Interface edits in a nanobody against a Mesorhizobium fucosyltransferase domain protein

The site poses a problem of mixed chemistry: aliphatic and aromatic side chains sit among acidic and basic ones, mostly on loops, so a binder must cover nonpolar surface without leaving charges buried and unpaired. The target is a fucosyltransferase C-terminal domain-containing protein from an unclassified Mesorhizobium, possibly a single domain of it, and the binder is a nanobody (VHH). Binding was never measured, and all structures and effects described here come from computational prediction.

Target sequence: MPDWHIVFNSASLFGLPVDIEASPNRTIFAIGEPPTKAHRAFHEGQGKNTIVLTSDAELAARQNAGRRFVLAPPITRSWSVNKTYDQLLVSEVVDKPLRLSWITSNIALLKGHRYRLAFLERLREELDFDLFGRGFRLIGDKWNALAPYRYSIAFENTRADYYFTEKLMDCFVAETMPIYYGSPAITRFFPSDSMVLIDPEDKNVIQKIQEIINSDLWKERRGAIREAKRLVLEKYNTFAYLAGFIESVQDKPLPPEIIHIDSPEVDFGIDE

Starting nanobody: EVQLVESGGGLVQAGGSLRLSCVASGIDIDEQILAWYRQPPGNERDWVATIKDTKRYYADSVKGRFTVSRDNAKNTLYLQMNSLEPEDTATYYCWDFHIIIWGQGTLVTVSS

Predicted starting complex, target first:
């Protein structure tokens, strides 16, 4: 039986080109990069007859280059809090004493980064909240910026229907209600009651956030947040998602061949 | 092996005072977000007080009567409870938000 090979972000190990001997239709490129033109090279995958799990809907619809493109959320990292699956399963819901946090960075390389930072500056001028991350207040474990908080901002750098990240899923596993800007189709993946959706272009957005964080909505919607946590742990977990996909595959393995894997690069010349 | 051990509970008359202690081991409480919770008999666990950096937060029911503090050198969290009322009767637990399991707690009984 040929083994399954999983290549994360279409990248070779240590950034050097590598050849692997593998059955192509048992080789999966699992892409966690945002589905933008600047990141397209990651989403293309490599090798003929290989499988690509991608959030790039345009690429998935075209089915290019003899590869099998499967539209999927990014599953390369399900949560980044420093807690194991077993610890998260037994974690107890507590009354949370603090209102609002935001874990982000000061990275401003792309348009999505700058859009997020512009909103951060607007929010800081009008609301008091705890800000963590590179360029602000460093934190060793994101759990400590979520668990004591009722709400946390989850603001994606890129909007696409199938693109949501650990920014959202970390909130769910800490049972912290996300105030979310990202995937327009997010309620197809998680209960609509598990989060508050915001639009940075809404001129009342900051007033809306202020009203939410002064409310008990986080406690009233605890059941929906707990269901969202279950989905992260059981469905969108990297291992669980890949195992579910692998179990669905019914074709016969192709004979092993040499597959050349090189590391794609972000095209910073494209700033979308 | 992170452990939080509460002490200082007991029986006290209404209007009285108690000071609860929570000694931490296996973790340094400096820079941590620490809290006191209480569980009244037959009820759910309720938040009481939190200390974050130099800021202190209190549930409305205890504001002006309770004070949370810590001594980093002793790795100990305190709850000073003044003007106690019968409704303050509960088992009191300390909590570090990094820690996911509860300790035994310390029982406070306030008689009228």
């Amino acid at each position: 039986m040929p083994d399954w090979h999983i290549v994360f972000n279409s990248a070779s190990l240590f950034g050097l080109p590598v050849d692997i001997e593998a059955s192509p239709n048992r080789t999966i490129f699992a892409i966690g990069e945002p589905p933008t033109k600047a990141h397209r090279a990651f989403h293309e995958g490599q090798g003929k007859n290989t499988i690509v799990l991608t959030s790039d809907a345009e690429l998935a619809a075209r089915q290019n280059a003899g590869r099998r493109f499967v539209l999927a959320p990014p599953i390369t990292r399900s949560w980044s809090v420093n807690k194991t699956y077993d610890q998260l399963l037994v974690s107890e819901v507590v009354d949370k004493p603090l209102r609002l946090s935001w874990i982000t960075s000061n990275i401003a390389l792309l348009k999505g980064h700058r859009y997020r930072l512009a909103f951060l500056e607007r929010l800081r001028e009008e609301l008091d909240f705890d800000l963590f991350g590179r360029g602000f207040r460093l934190i060793g474990d994101k759990w400590n910026a979520l668990a004591p908080y009722r709400y946390s901002i989850a603001f994606e750098n890129t909007r696409a229907d199938y693109y949501f990240t650990e920014k959202l899923m970390d909130c769910f596993v800490a049972e912290t209600m996300p105030i979310y800007y990202g995937s327009p189709a997010i309620t197809r993946f998680f209960p609509s009651d598990s989060m508050v959706l915001i639009d940075p272009e809404d001129k009342n957005v900051i007033q809306k956030i202020q009203e939410i964080i002064n409310s008990d909505l986080w406690k009233e919607r605890r059941g929906a947040i707990r269901e969202a946590k279950r989905l992260v742990l059981e469905k969108y977990n990297t291992f669980a998602y890949l195992a579910g996909f692998i179990e669905s595959v019914q074709d016969k393995p192709l004979p092993p061949e040499i597959i050349h894997i090189d590391s794609p690069e972000v095209d910073f010349g494209i700033d979308e | 092996e992170v452990q939080l051990v509460e002490s200082g509970g007991g029986l006290v008359q209404a209007g009285g005072s108690l000071r609860l202690s929570c000694v931490a081991s296996g973790i340094d409480i400096d820079e941590q977000i620490l809290a006191w919770y209480r569980q009244p008999p037959g009820n759910e666990r309720d938040w009481v007080a939190t200390i974050k950096d130099t800021k202190r937060y209190y549930a409305d029911s205890v504001k002006g009567r309770f004070t949370v503090s810590r001594d980093n050198a002793k790795n100990t969290l305190y709850l000073q409870m003044n003007s106690l009322e019968p409704e303050d009767t509960a088992t009191y637990y300390c909590w570090d938000f990094h820690i996911i399991i509860w300790g035994q707690g310390t029982l406070v009984t306030v008689s009228s």

Residues are numbered sequentially along each chain, with no antibody scheme applied. In the starting model, the nanobody framework lies against the target loop from E92 to D95, CDR1 and CDR2 reach target L98, D130 and R137, and CDR3 extends toward target K83, W143 and P148. Each mutant is compared with the baseline, the best design up to that point, and all edits are in the nanobody.

The mutant combining Y57I in CDR2 and F97K in CDR3 is expected to hurt binding severely. In the baseline, Y57 rests on target L98, while F97 covers target P97, A147 and P148 and makes a backbone hydrogen bond to target W143. The mutant has no reliable placement. A lysine charge on that nonpolar patch is a plausible cause, but the two edits cannot be separated.

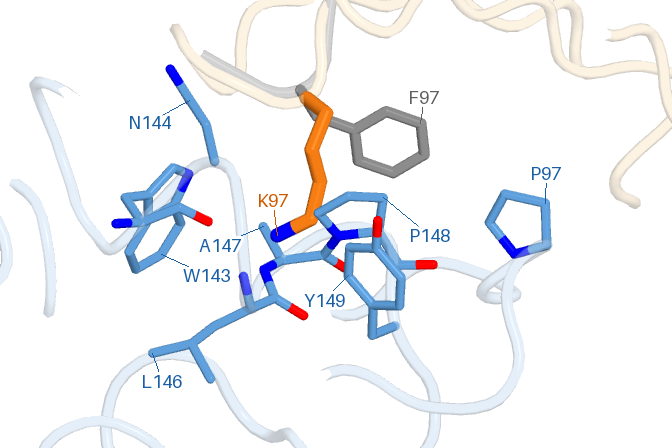
F97K overlaid on the earlier pose near target P97, W143, A147 and P148, with the old side chain gray, the new one orange and target residues blue. Each close-up shows one of several predicted models, with close polar atoms joined by dashes; the description keeps to bonds found in a majority of the models.

D53W, in CDR2, is expected to help greatly, and this mutant becomes the baseline. The aspartate forms a salt bridge with target R137, whereas the tryptophan packs against target D130, F132 and R137. A broad ring that meets both an aromatic neighbor and an arginine is probably worth more than an exposed ion pair. Nanobody K52 also settles against target D130 and leaves the like charge of R137, and nanobody I33 gains contact with target Y149.

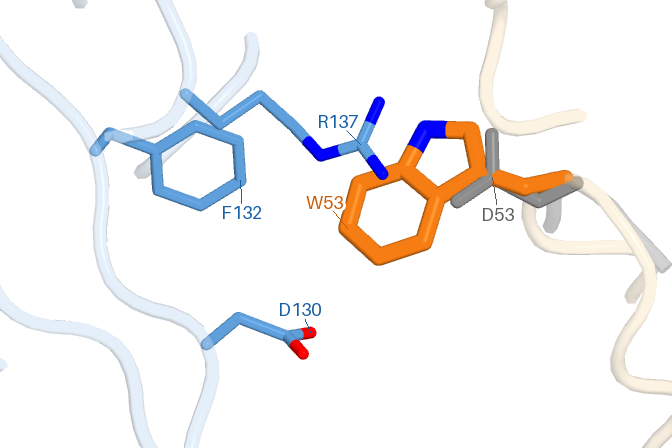
D53W with target D130, F132 and R137.

I33E, in CDR1, is expected to hurt badly. The isoleucine sits against target L98, P148 and Y149, and with glutamate the complex cannot be modelled with confidence. These largely nonpolar neighbors probably offer too little to repay stripping water from a carboxylate.

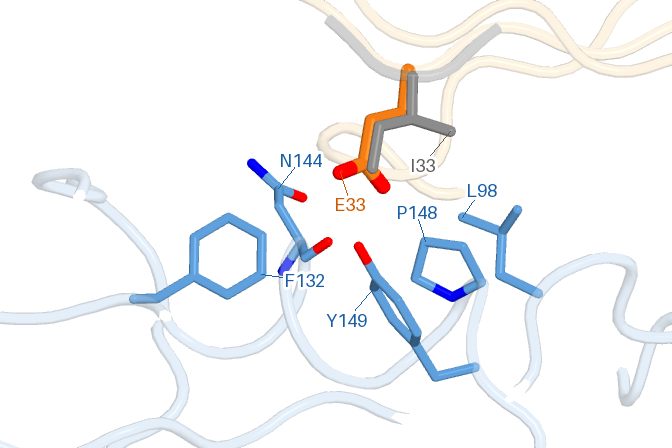
I33E overlaid on the earlier pose near target L98, P148 and Y149.

Together, T50A in CDR2 and F97I are expected to hurt a great deal. Alanine keeps the threonine's contact with target P97. Isoleucine retains the backbone bond to target W143 but trades the phenyl ring's packing on target V94, P97, A147 and P148 for contact with N144. The nanobody shifts, and its E31 loses a salt bridge to target R137, its W102 a hydrogen bond to target E92, and its I33 the contact with target Y149. The changed contacts point toward position 97, though neither edit is isolated.

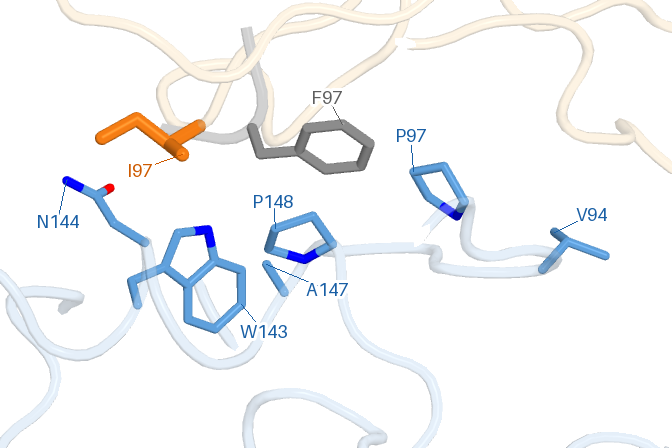
F97I with target V94, P97, W143, N144, A147 and P148.

F97W is also expected to hurt heavily. Tryptophan preserves the backbone bond and the packing on target P97, A147 and P148, missing only V94. So small a contact change does not account for so large an effect, although it may be that the larger ring fits the space poorly.

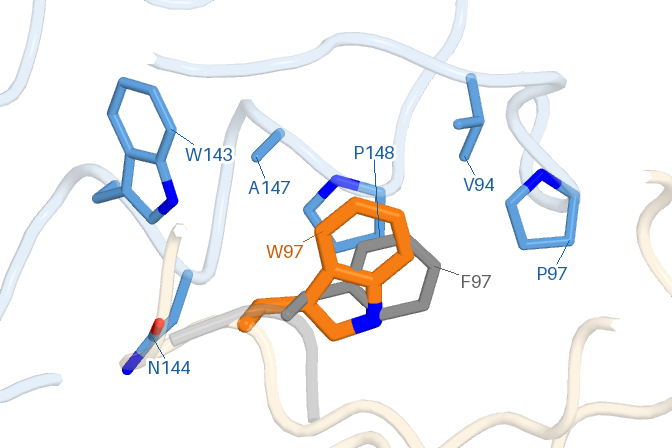
F97W with target V94, P97, W143, A147 and P148.

H98N, in CDR3, is expected to help and is carried into the baseline. Histidine only grazes target K83, D141, W143 and N144. Asparagine forms a hydrogen bond with K83 and packs against N144, suggesting that a compact amide suits this polar edge. The gain comes despite the loss of contact between nanobody I33 and target Y149.

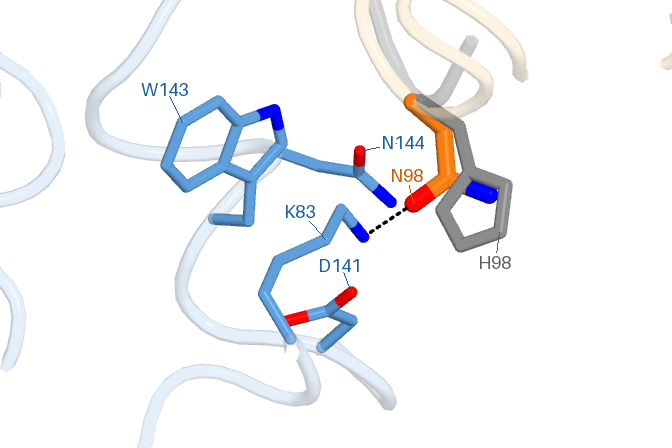
H98N with target K83, D141, W143 and N144.

With K52I, in CDR2, the edit is expected to hurt sharply. Lysine lies along target L98 and D130 and forms a salt bridge with the latter, while the isoleucine mutant yields no dependable binding geometry. Isoleucine is nonpolar like the lysine stem but has neither its reach nor its charge, which probably leaves D130 without a partner.

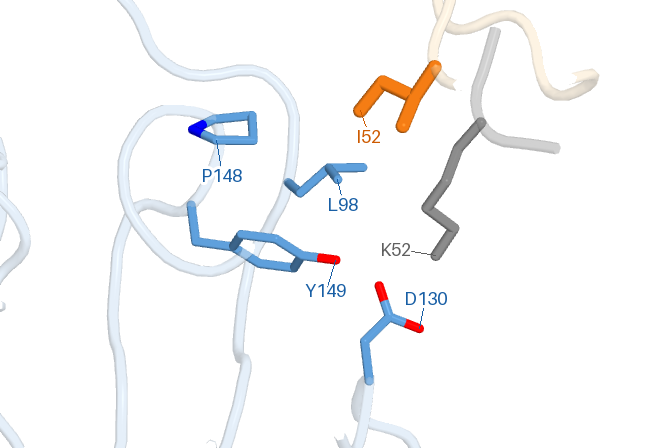
K52I with target L98, D130, P148 and Y149.

I33S is expected to hurt by a wide margin. Where isoleucine packs on target L98 and P148, serine scarcely reaches P148. Nanobody K52 and W53 also lose their packing on target D130, and nanobody N98 its packing on target N144. The bulk at position 33 thus seems to help seat the neighboring loops.

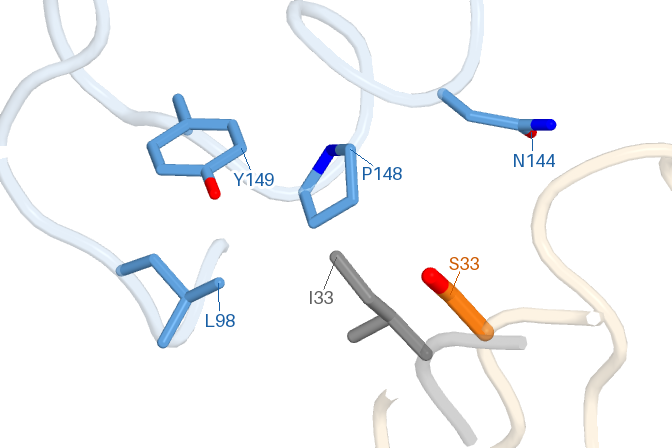
I33S with target L98, P148 and Y149.

W95F, in CDR3, is expected to hurt considerably. Both rings touch target V94, so the differences lie elsewhere. Nanobody K52 and N98 gain hydrogen bonds to target Y149 and N144, respectively, but nanobody I33 leaves target L98, and K52 and W53 no longer pack on target D130. The larger ring may support the arrangement of the loops, and the new bonds evidently do not compensate.

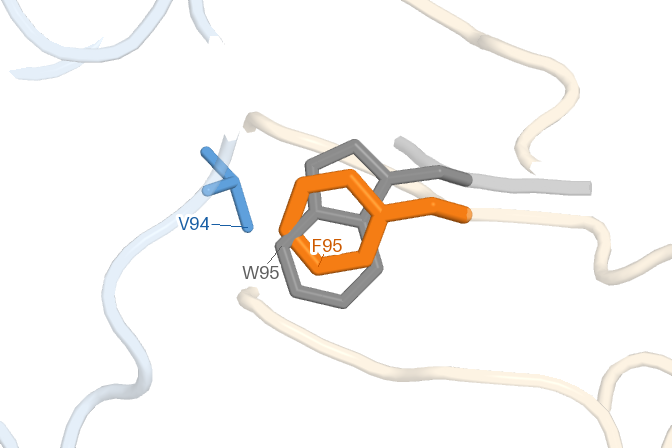
W95F with target V94.

Pairing K52I with K55S, both in CDR2, is expected to hurt severely. K55 has no persistent target contact, and the mutant again lacks a credible placement. Removing the K52 salt bridge to target D130 could suffice, since K52I behaves this way alone, and K55S provides no rescue.

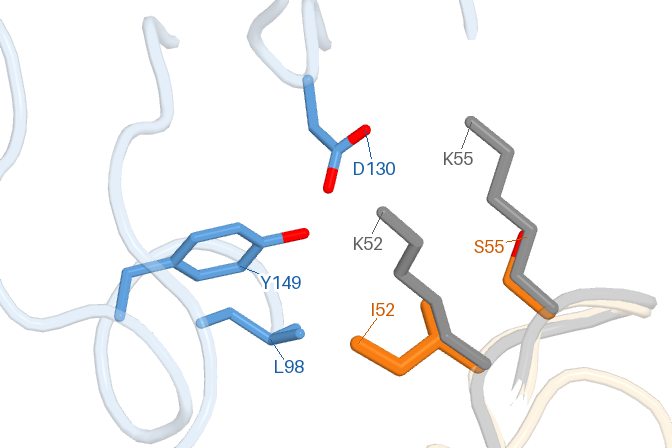
K52I and K55S overlaid on the earlier pose near target L98, D130 and Y149.

The CDR2 edits T50D and Y57W together are expected to hurt greatly. T50 rests on target P97 and Y57 on target L98, but the mutant's position is too uncertain to assign new contacts. A charge beside the proline, a bulkier ring beside the leucine, or both could be responsible.

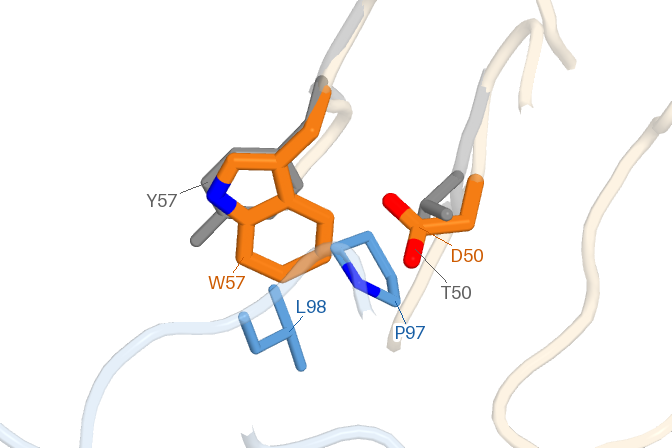
T50D and Y57W overlaid on the earlier pose near target P97 and L98.

I33L is expected to hurt badly, despite being a swap between isomers. Leucine keeps target P148 but loses L98. Nanobody K52 and W53 stop packing on target D130, and nanobody N98 loses its bond to target K83. New hydrogen bonds, from nanobody K52 to target Y149 and a backbone one between nanobody W47 and target D95, do not offset this. Taken with the glutamate and serine results, this suggests that position 33 needs isoleucine's shape as well as its hydrophobicity.

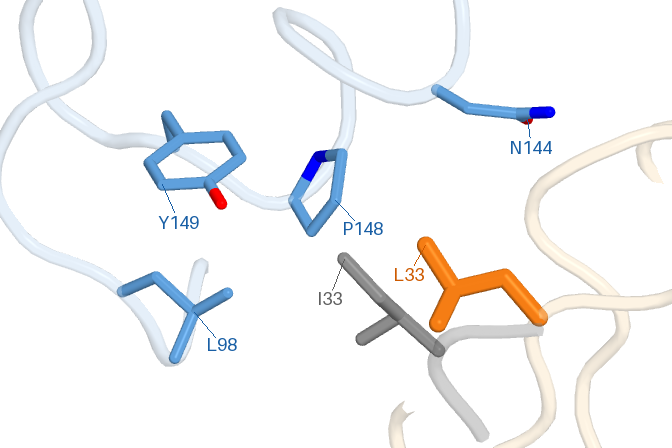
I33L with target L98, P148 and Y149.

F97M is expected to hurt heavily. The phenyl ring spans target V94, P97, A147 and P148, whereas methionine gives no trustworthy model of the complex. A flexible nonpolar chain is apparently a poor substitute for a flat, rigid ring here.

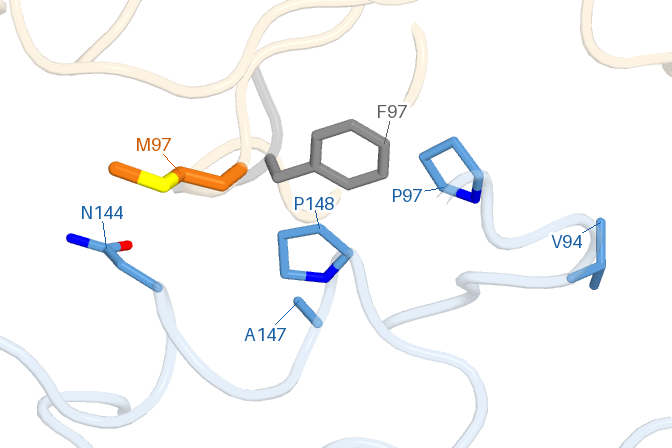
F97M with target V94, P97, A147 and P148.

In combination, the CDR3 edits N98F and I100V are expected to hurt a great deal. Phenylalanine still touches target N144 but cannot make the asparagine's hydrogen bond to K83. Valine retains target S91 while giving up the isoleucine's contacts with K83 and W143. Both edits withdraw from target K83, and their separate costs are unknown.

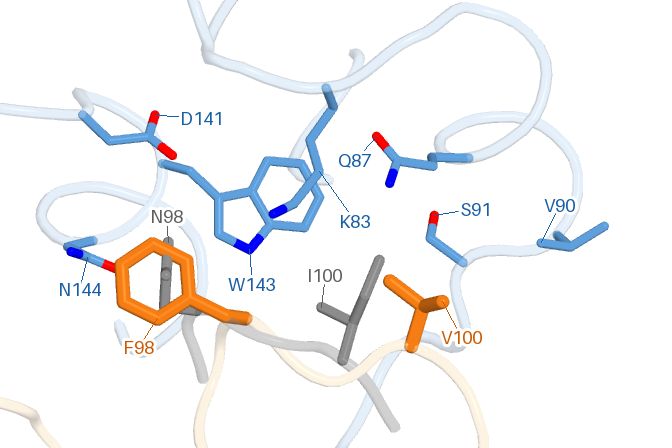
N98F and I100V with target K83, S91, W143 and N144.

F97Y is expected to hurt, though less than the preceding edits at this position. Tyrosine keeps the backbone bond to target W143 and the packing on P97, A147 and P148, but loses V94. Nanobody I100 gains target V90, while nanobody N98 stops packing on target N144. The near-identical ring probably limits the damage, with the added hydroxyl fitting imperfectly.

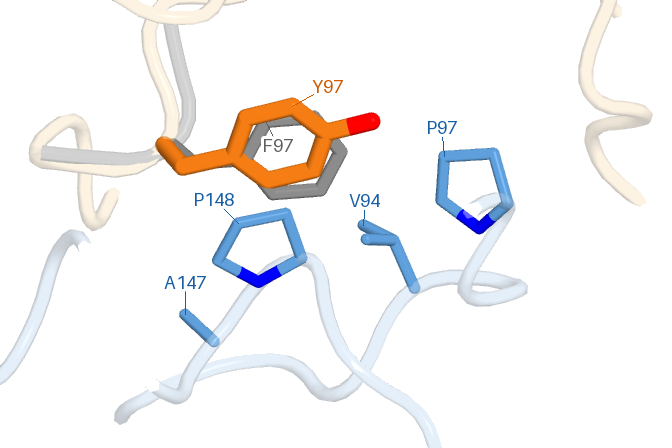
F97Y with target V94, P97, A147 and P148.

D30S in CDR1 and I99S in CDR3 are together expected to help, and both enter the baseline. Neither position contacts the target consistently, before or after. Elsewhere, nanobody I33 regains target Y149, and nanobody N98 loses its packing on target N144. The contacts do not explain the gain, and neither edit can be credited alone.

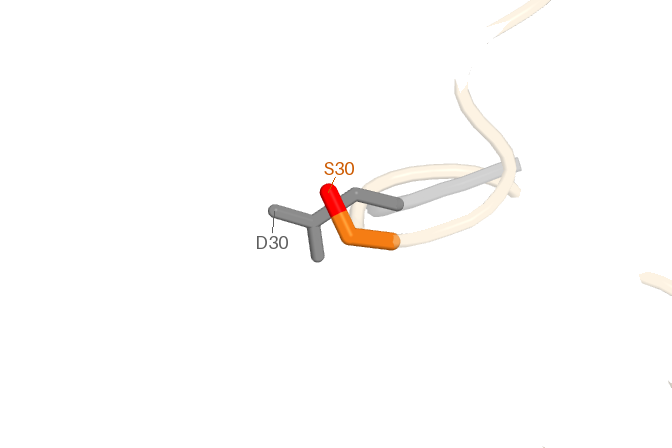
D30S, with no target residue near enough to be drawn.

The best design carries D30S, D53W, H98N and I99S. Its interface is modelled with confidence, and it is predicted to bind far better than the starting nanobody.

Final nanobody: EVQLVESGGGLVQAGGSLRLSCVASGIDISEQILAWYRQPPGNERDWVATIKWTKRYYADSVKGRFTVSRDNAKNTLYLQMNSLEPEDTATYYCWDFNSIIWGQGTLVTVSS

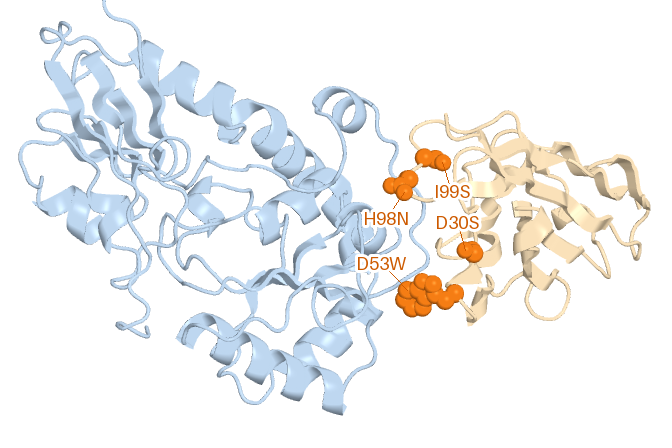
The whole final complex, with the target pale blue, the nanobody pale orange and side chains that differ from the start as orange spheres.

For this target, the predictions favor a closely fitted nonpolar center: nanobody F97 on target V94, P97, A147 and P148, I33 on target L98, P148 and Y149, and W95 beside target V94. On one flank they favor a positive residue at nanobody position 52 to pair with target D130, and a broad aromatic at 53 against target F132 and R137. On the other they favor a small amide at 98 to bond with target K83. Nanobody Y37, R45, W47 and W102 hold the target loop from E92 to P97 but were never varied, and T50, Y57 and I100 were changed only in paired edits, so their requirements are less certain. The changes to avoid are adding charge to the nonpolar center, removing the partner of target D130, and altering ring size or branching at nanobody positions 33, 95 and 97, where even conservative edits are expected to hurt.